The target is small ribosomal subunit protein bS20 from Synechococcus sp.

Target sequence: MANNKSSKKRVEIGERNRLQNKAYKSALRTLMKRCFTACSAYIEAPGDEAKTTLTTSLNAAFSKIDKAVKRGVMHRNAGAHQKSRLSIAVKRAIEPSVS

Starting antibody Fv, numbered sequentially along each chain: VH: EVQLQESGPSLVKPSQTLSLTCSVTGDSVFYGLWSWIRKFPGNKLEYMGYIMMMDKISYHPSLKSRISITRDTSKNQYYLQLNSVTTEDTATYYCASSLGAVWGAGTTVTVSS VL: DIVLTQSPATLSVTPGDSVSLSCRASQSVSNYLHWYQQKSHESPRLLIKYASTLVSGIPSRFSGSGSGTDFTLSINSVETEDFGMYFCQQNRNDLRTFGGGTKLEIK

Modelled complex:
Amino acid sequence: MANNKSSKKRVEIGERNRLQNKAYKSALRTLMKRCFTACSAYIEAPGDEAKTTLTTSLNAAFSKIDKAVKRGVMHRNAGAHQKSRLSIAVKRAIEPSVS
Amino acid sequence: EVQLQESGPSLVKPSQTLSLTCSVTGDSVFYGLWSWIRKFPGNKLEYMGYIMMMDKISYHPSLKSRISITRDTSKNQYYLQLNSVTTEDTATYYCASSLGAVWGAGTTVTVSS
Amino acid sequence: DIVLTQSPATLSVTPGDSVSLSCRASQSVSNYLHWYQQKSHESPRLLIKYASTLVSGIPSRFSGSGSGTDFTLSINSVETEDFGMYFCQQNRNDLRTFGGGTKLEIK
């Protein structure tokens, strides 16, 4: 087994990356929940201010997803899936008619 | 095509709990708003309540002490529970999407001894 | 609670007549007022959303107007399939309510 400085340093870098990825994913989860909450608030009390809050929260979550994919924290396909969930939620809130 | 279908008992005795299921196809109950509405004899409609994302709910004030609306996204269903029913709860019960773009066919529930 | 008062309770007309149905809110609902039709043994059907927007697939003889507290559903040249109950409903806040309904019947 490797027991030199290079092996120990690699273990420390791996742990730091894992912790940073967890923090990044937790922050994204918070932004997504904020967007879903804004969708519910719009549905309950429609209006221009509620719509602005909704679109601002959507854009913040999209930006975080794009950064996560660019940095390799999240696979491209996982990012697209989360964006799809957000987009559907917003569409159902703003356009409540379903065909 | 989105479709909603109510299911449950047609006869319930006073003081019992009325439990209804709305089965949804063509859309996910996770997104948007899903409601229960009833029509009394005499053609009066009552908006009983709804559930939406993040399990946010709202109930008619006269029902708050005895109503529960829940959902199961894995079955794509949402539910009505109405406790301690009386003959005044005799009605046709509908599930409906948000603004009522799609309604179930309705299920008539009679509360009688 | 926002109370919606519909009038008249019953409206008897001959096919071909043009009619107006009233819905008055106890406080402003802005344009968050919707109209439904319900025929015997059928589920309600959305006709007009947001006071004046005709729902896709609804005949153009139906129209809606008003904002705030006073709203009108108009039917230009009533047809035999139009007879039934008409309800207004508001979603201005989390406590959604229906009006008492207007019955449109053949004279």

All structures and binding effects here are computed predictions, not measurements.

## Mutant 1

Is light R92K predicted to be affinity-enhancing, affinity-reducing or neutral?

Result: Neutral. Light Arg92, in CDR-L3, only grazes target Glu44, Ala45 and Pro46, and lysine keeps the charge while grazing the first two. The starting design remains the running best.

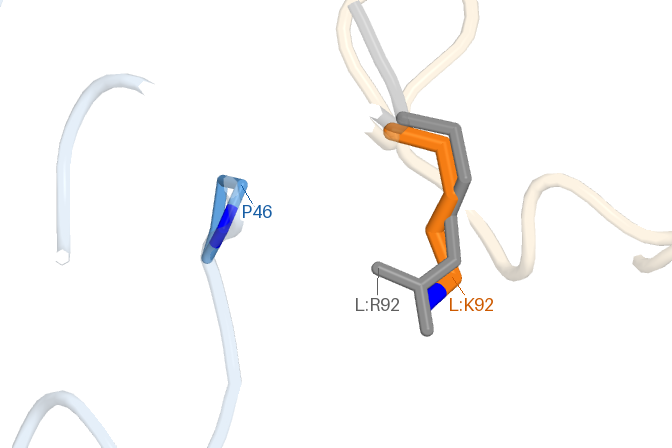
Light R92K near target Pro46, with the old side chain gray, the new one orange and target residues blue. These views use one predicted model apiece and draw its polar contacts as dashes; the text counts only contacts that most of the models share.

## Mutant 2

True or false: light D94K and the running best are predicted to bind about equally?

Result: False; the mutant is predicted to bind better. Light Asp94 in CDR-L3 holds a negative charge close to target Glu44. Lysine still rests against Glu44 and adds a hydrogen bond between their backbones, though heavy Lys56 stops packing there. Relief of charge repulsion probably explains the gain. D94K is carried forward.

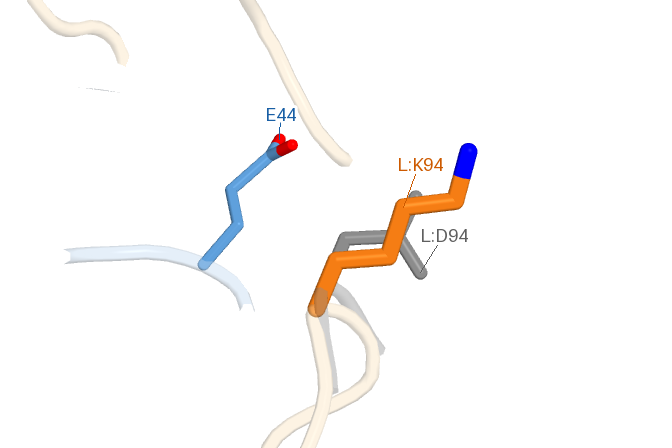
Light D94K beside target Glu44.

## Mutant 3

Do heavy D27Q, M52Q and A101V with light K94N improve or worsen predicted binding?

Result: They worsen it. In CDR-H1, Gln27 gives up the salt bridge to target Arg92 but hydrogen-bonds to Ser97. In CDR-H2, Gln52 adds hydrogen bonds to target Ser40 and Glu44, where methionine simply packed. Heavy Val101 reaches target Val98, and light Asn94 loses the backbone bond to Glu44. No single substitution can be blamed.

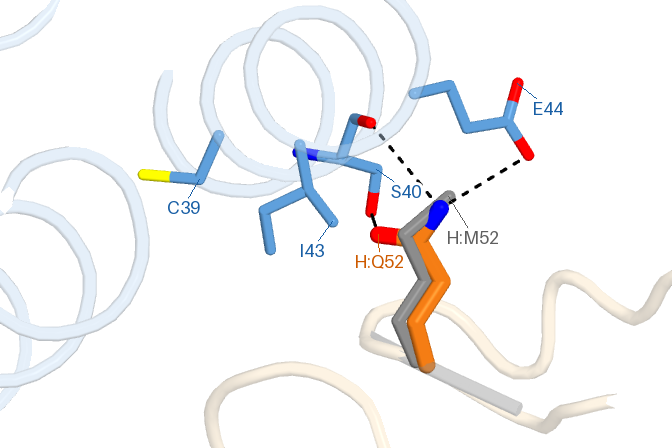
Heavy M52Q among target Cys39, Ser40, Ile43 and Glu44.

## Mutant 4

Is heavy M54L expected to strengthen or weaken the complex?

Result: Neither. In CDR-H2, leucine covers target Lys33 and Phe36 as methionine does, so either hydrophobic side chain seems adequate. Heavy Lys56 regains its packing against target Glu44, while heavy Met53 loses a backbone hydrogen bond to Ser40. M54L is not kept.

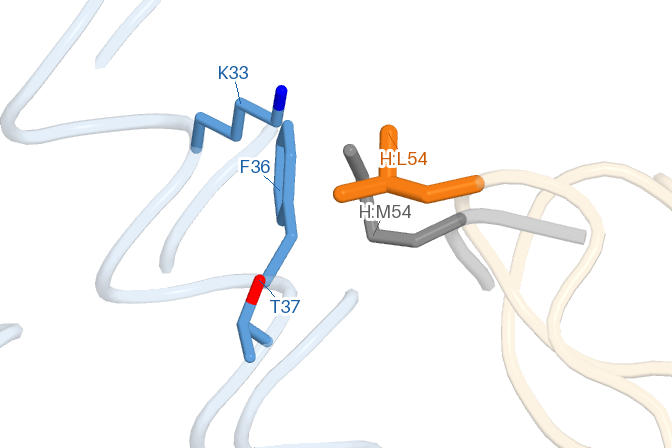
Heavy M54L beside target Lys33, Phe36 and Thr37.

## Mutant 5

What is the verdict on heavy Y31F for predicted binding: a help, a hindrance or neither?

Result: Neither, really. Heavy Tyr31 in CDR-H1 lies against target Arg85, Ile88, Ala89 and Arg92. Phenylalanine holds the first three, and heavy Phe30 also reaches Arg85. The hydroxyl appears dispensable here, but tyrosine stays.

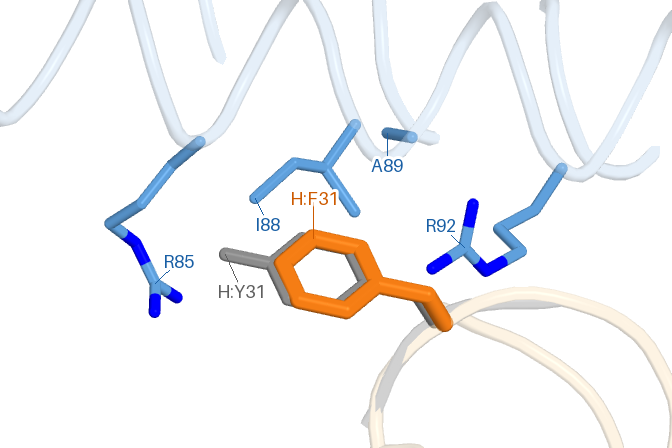
Heavy Y31F against target Arg85, Ile88, Ala89 and Arg92.

## Mutant 6

How would you classify the predicted effect on affinity of heavy Y50R, M52H and I57K with light K94N?

Result: Affinity-reducing. In CDR-H2, Arg50 forms a salt bridge with target Glu44, replacing tyrosine's packing and hydrogen bond. His52 hydrogen-bonds to target Ser40 and Glu44 but leaves Ile43, and Lys57 makes no lasting contact. Light Asn94 hardly reaches Glu44. The new polar bonds, including one from heavy Ser58 to Glu44, may not repay the lost packing.

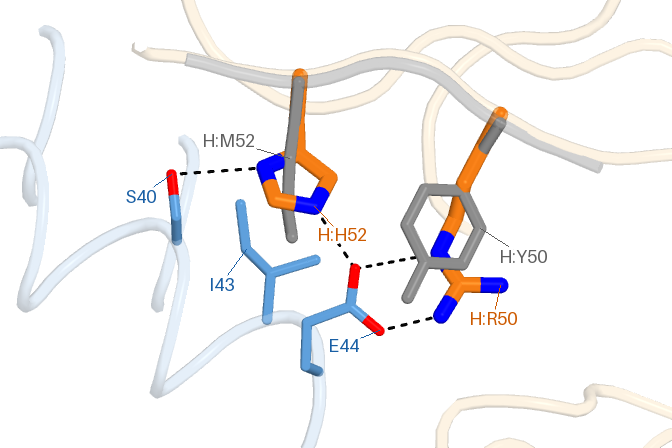
Heavy M52H and Y50R near target Ser40, Ile43 and Glu44.

## Mutant 7

True or false: heavy Y31V leaves predicted binding about the same?

Result: False; the mutant is predicted to bind worse. Valine retains target Ile88 and Ala89 but loses Arg85 and Arg92. Since phenylalanine is tolerated, this helical surface probably needs the reach of an aromatic ring.

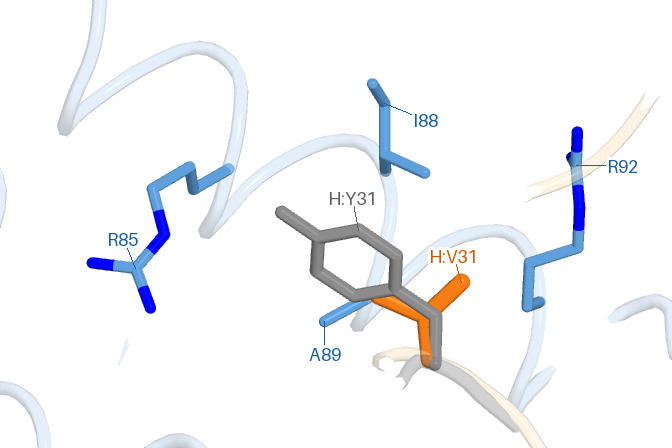
Heavy Y31V facing target Arg85, Ile88, Ala89 and Arg92.

## Mutant 8

Can you tell whether light Y50L improves or worsens predicted binding?

Result: Neither; it looks neutral. Light Tyr50 in CDR-L2 only brushes target Ile94, and leucine makes no persistent contact, so little seems at stake. The running best is unchanged.

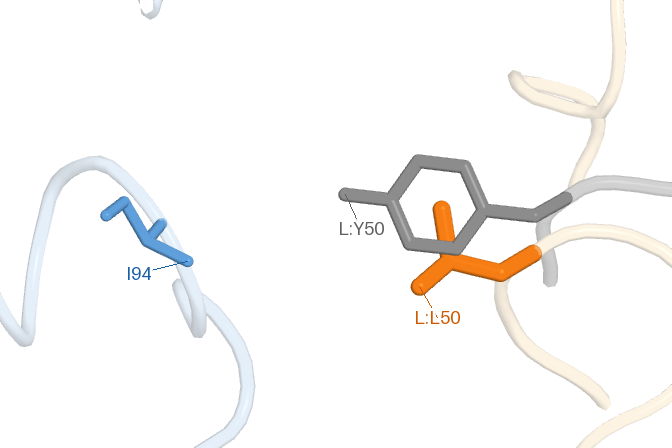
Light Y50L near target Ile94.

## Mutant 9

Does heavy Y50R alone strengthen or weaken the modelled complex?

Result: It weakens it. Arginine again trades tyrosine's packing and hydrogen bond for a salt bridge with target Glu44. A ring lying against the glutamate seems worth more here than an opposite charge.

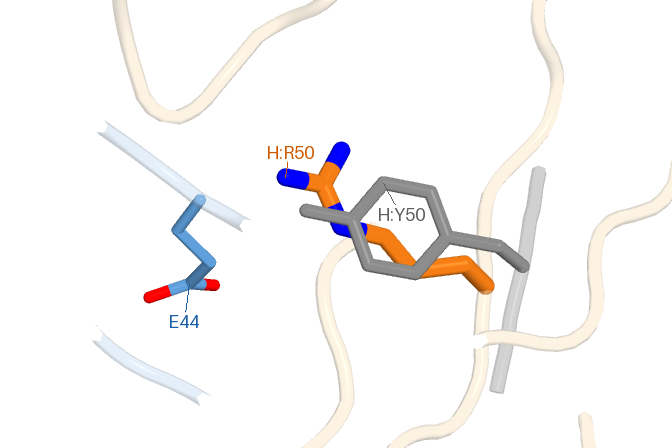
Heavy Y50R beside target Glu44.

## Mutant 10

Is heavy S98T a predicted help, a hindrance or neither?

Result: Neither. Serine and threonine at this CDR-H3 position both sit against target Pro96. The extra methyl group finds no new partner, and serine stays.

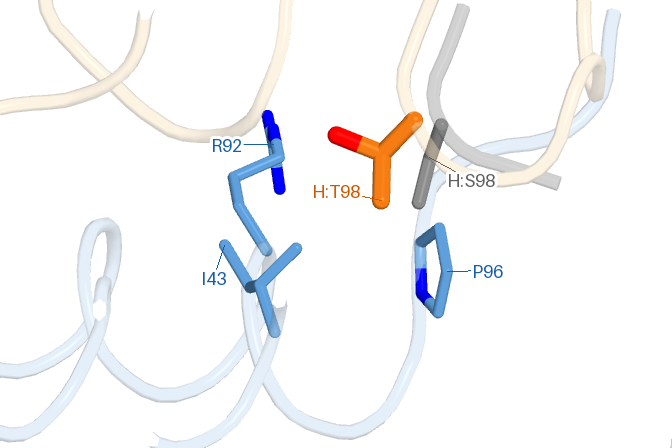
Heavy S98T near target Ile43, Arg92 and Pro96.

## Mutant 11

Should heavy K56N be classed as enhancing, reducing or neutral for predicted affinity?

Result: Affinity-reducing. Both side chains touch target Ser40 from CDR-H2, so that contact does not explain the drop. Losing a positive charge near target Glu44, which heavy Lys56 salt-bridges in the starting design, may matter.

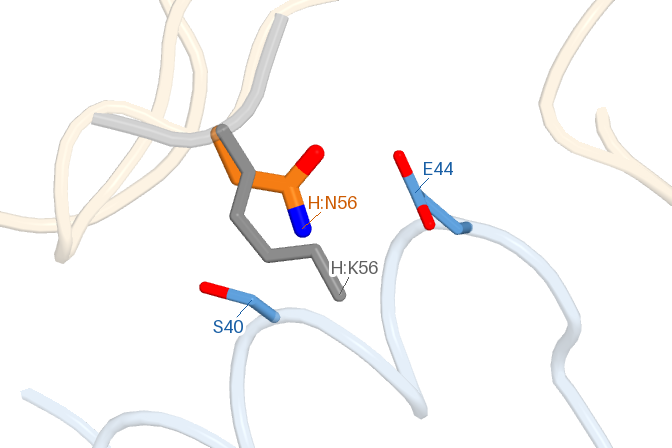
Heavy K56N near target Ser40 and Glu44.

## Mutant 12

True or false: heavy G32V and the running best have about equal predicted affinity?

Result: False; the mutant is predicted to bind worse. Heavy Gly32 in CDR-H1 scarcely meets target Ile43 and Arg92, whereas valine presses against both. Added contact would not itself explain a loss; valine may crowd the site or strain a loop shape that suits glycine.

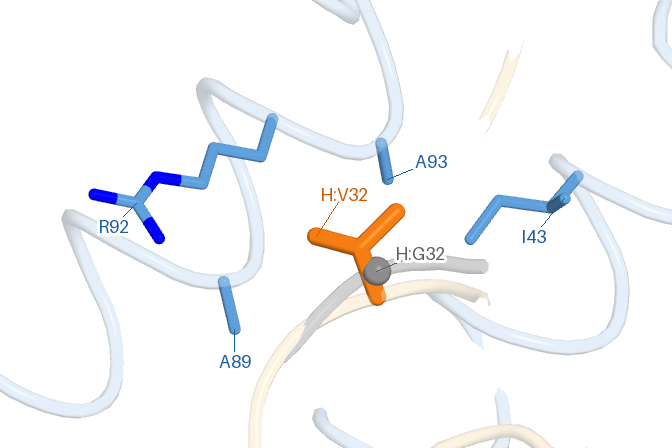
Heavy G32V among target Ile43, Ala89, Arg92 and Ala93.

## Mutant 13

Is binding predicted to improve or worsen with heavy Y31F, L33E and A101T plus light Y32I?

Result: It worsens. Heavy Phe31 keeps tyrosine's contacts, heavy Thr101 skims target Pro96 and Ser97, and light Ile32 still meets Pro46. Heavy Glu33 largely loses leucine's hold on target Ile43, and light Arg92 loses a hydrogen bond to the Pro46 backbone. Placing a charge against hydrophobic Ile43 is a plausible cause, but L33E is not tested alone.

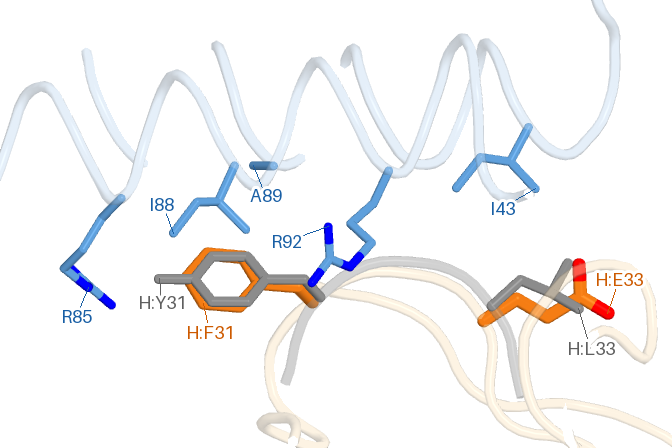
Heavy Y31F and L33E near target Ile43, Arg85, Ile88, Ala89 and Arg92.

## Mutant 14

Would light R92F strengthen or weaken the predicted complex?

Result: It does neither. In the running best, light Arg92 hydrogen-bonds to the backbone of target Pro46; phenylalanine merely grazes Glu44, Ala45 and Pro46. That bond appears to contribute little. R92F is not kept.

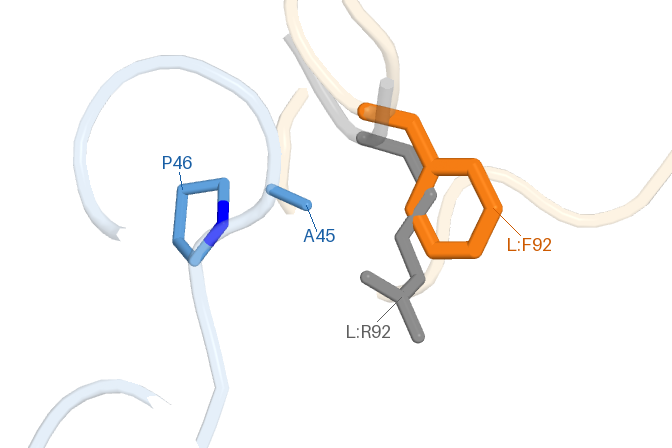
Light R92F beside target Ala45 and Pro46.

## Mutant 15

What is your verdict on heavy M52L: help, hindrance or neither for predicted binding?

Result: A help. Leucine covers the same target residues as methionine: Ser40, Ile43 and Glu44. Heavy Lys56 regains its packing against Glu44, while heavy Met53 slips off target Phe36. The contacts give no clear reason, though the less flexible leucine may fit this helix better. M52L joins the running best.

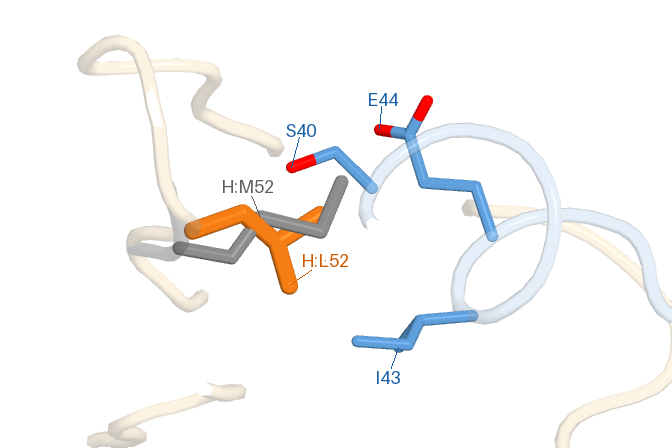
Heavy M52L against target Ser40, Ile43 and Glu44.

## Mutant 16

Are heavy D27E, L52V and M53T with light Y32M predicted to enhance affinity, reduce it or leave it alone?

Result: They reduce it. Heavy Glu27 keeps the salt bridge to target Arg92 and adds a hydrogen bond to Ser97. Heavy Val52 and light Met32 retain their predecessors' partners. Heavy Thr53 touches target Phe36 but gives up Cys39 and Ala89, and heavy Ala101 stops packing against Ser97. Shorter CDR-H2 side chains may fill the site less well, though no substitution is isolated.

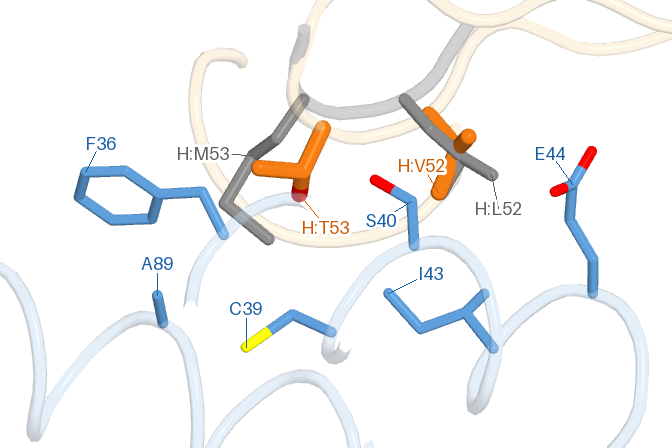
Heavy M53T and L52V near target Phe36, Cys39, Ser40, Ile43, Glu44 and Ala89.

## Mutant 17

True or false: heavy D27T, Y50F and S98D with light N91T leave predicted binding about equal?

Result: False; the mutant is predicted to bind better. Heavy Thr27 gives up the salt bridge to target Arg92, but heavy Asp98 forms one while staying against Pro96. Heavy Phe50 lies against target Glu44 without tyrosine's hydrogen bond, and light Thr91 only brushes Pro46. Heavy Tyr31 gains hydrogen bonds to target Arg85 and Arg92, and heavy Met53 returns to Phe36. Pairing Arg92 with CDR-H3 may help, but credit belongs to the set, which is carried forward.

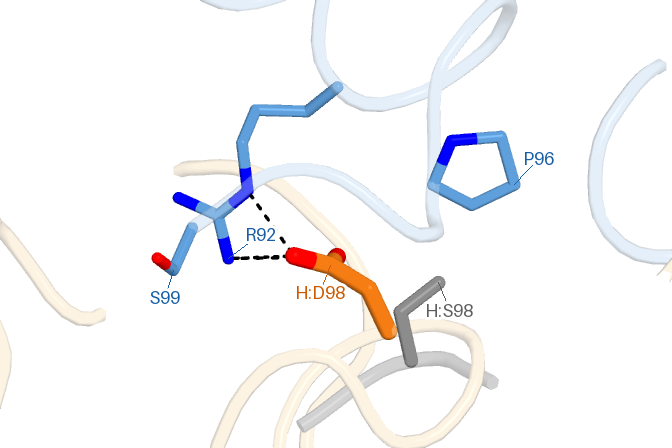
Heavy S98D near target Arg92, Pro96 and Ser99.

## What this target wants

The best design overall is mutant 17, carrying heavy D27T, Y50F, M52L and S98D with light N91T and D94K. It is predicted to bind far better than the start, with a confidently modelled interface.

Final sequence: VH: EVQLQESGPSLVKPSQTLSLTCSVTGTSVFYGLWSWIRKFPGNKLEYMGFILMMDKISYHPSLKSRISITRDTSKNQYYLQLNSVTTEDTATYYCASDLGAVWGAGTTVTVSS VL: DIVLTQSPATLSVTPGDSVSLSCRASQSVSNYLHWYQQKSHESPRLLIKYASTLVSGIPSRFSGSGSGTDFTLSINSVETEDFGMYFCQQTRNKLRTFGGGTKLEIK

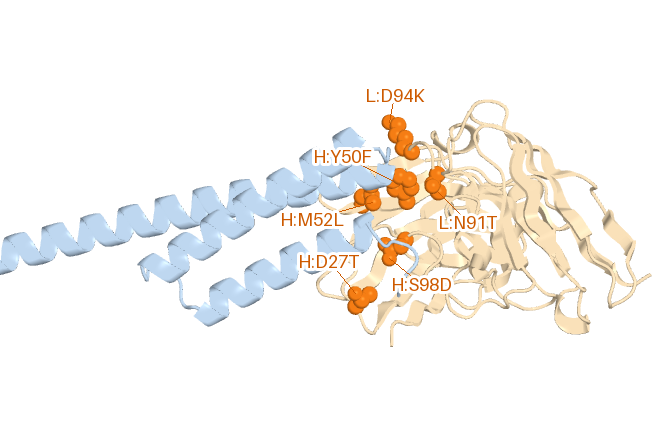
The final complex, with the target pale blue, the binder pale orange and side chains that differ from the start as orange spheres.

The predictions favor hydrophobic cover along the target helix from Lys33 to Glu44: heavy Phe30, Leu33, Leu52 and Met53, with methionine or leucine at heavy 54. They favor an aromatic ring at heavy 31, against target Arg85, Ile88 and Ala89.

Around target Glu44, they favor a ring at heavy 50 and lysines at heavy 56 and light 94. Target Arg92 has an acidic partner in heavy Asp98, while heavy Leu99, heavy Ala101 and light Lys49 hold the target's tail at Pro96, Ser97 and Ser99. Light 50 and 92 tolerate the changes tried.

The predictions argue against aspartate at light 94, arginine at heavy 50, asparagine at heavy 56 and valine at heavy 31 or 32. Polar replacements at heavy 33, 52 and 53 also look unpromising, though they appear only in combinations.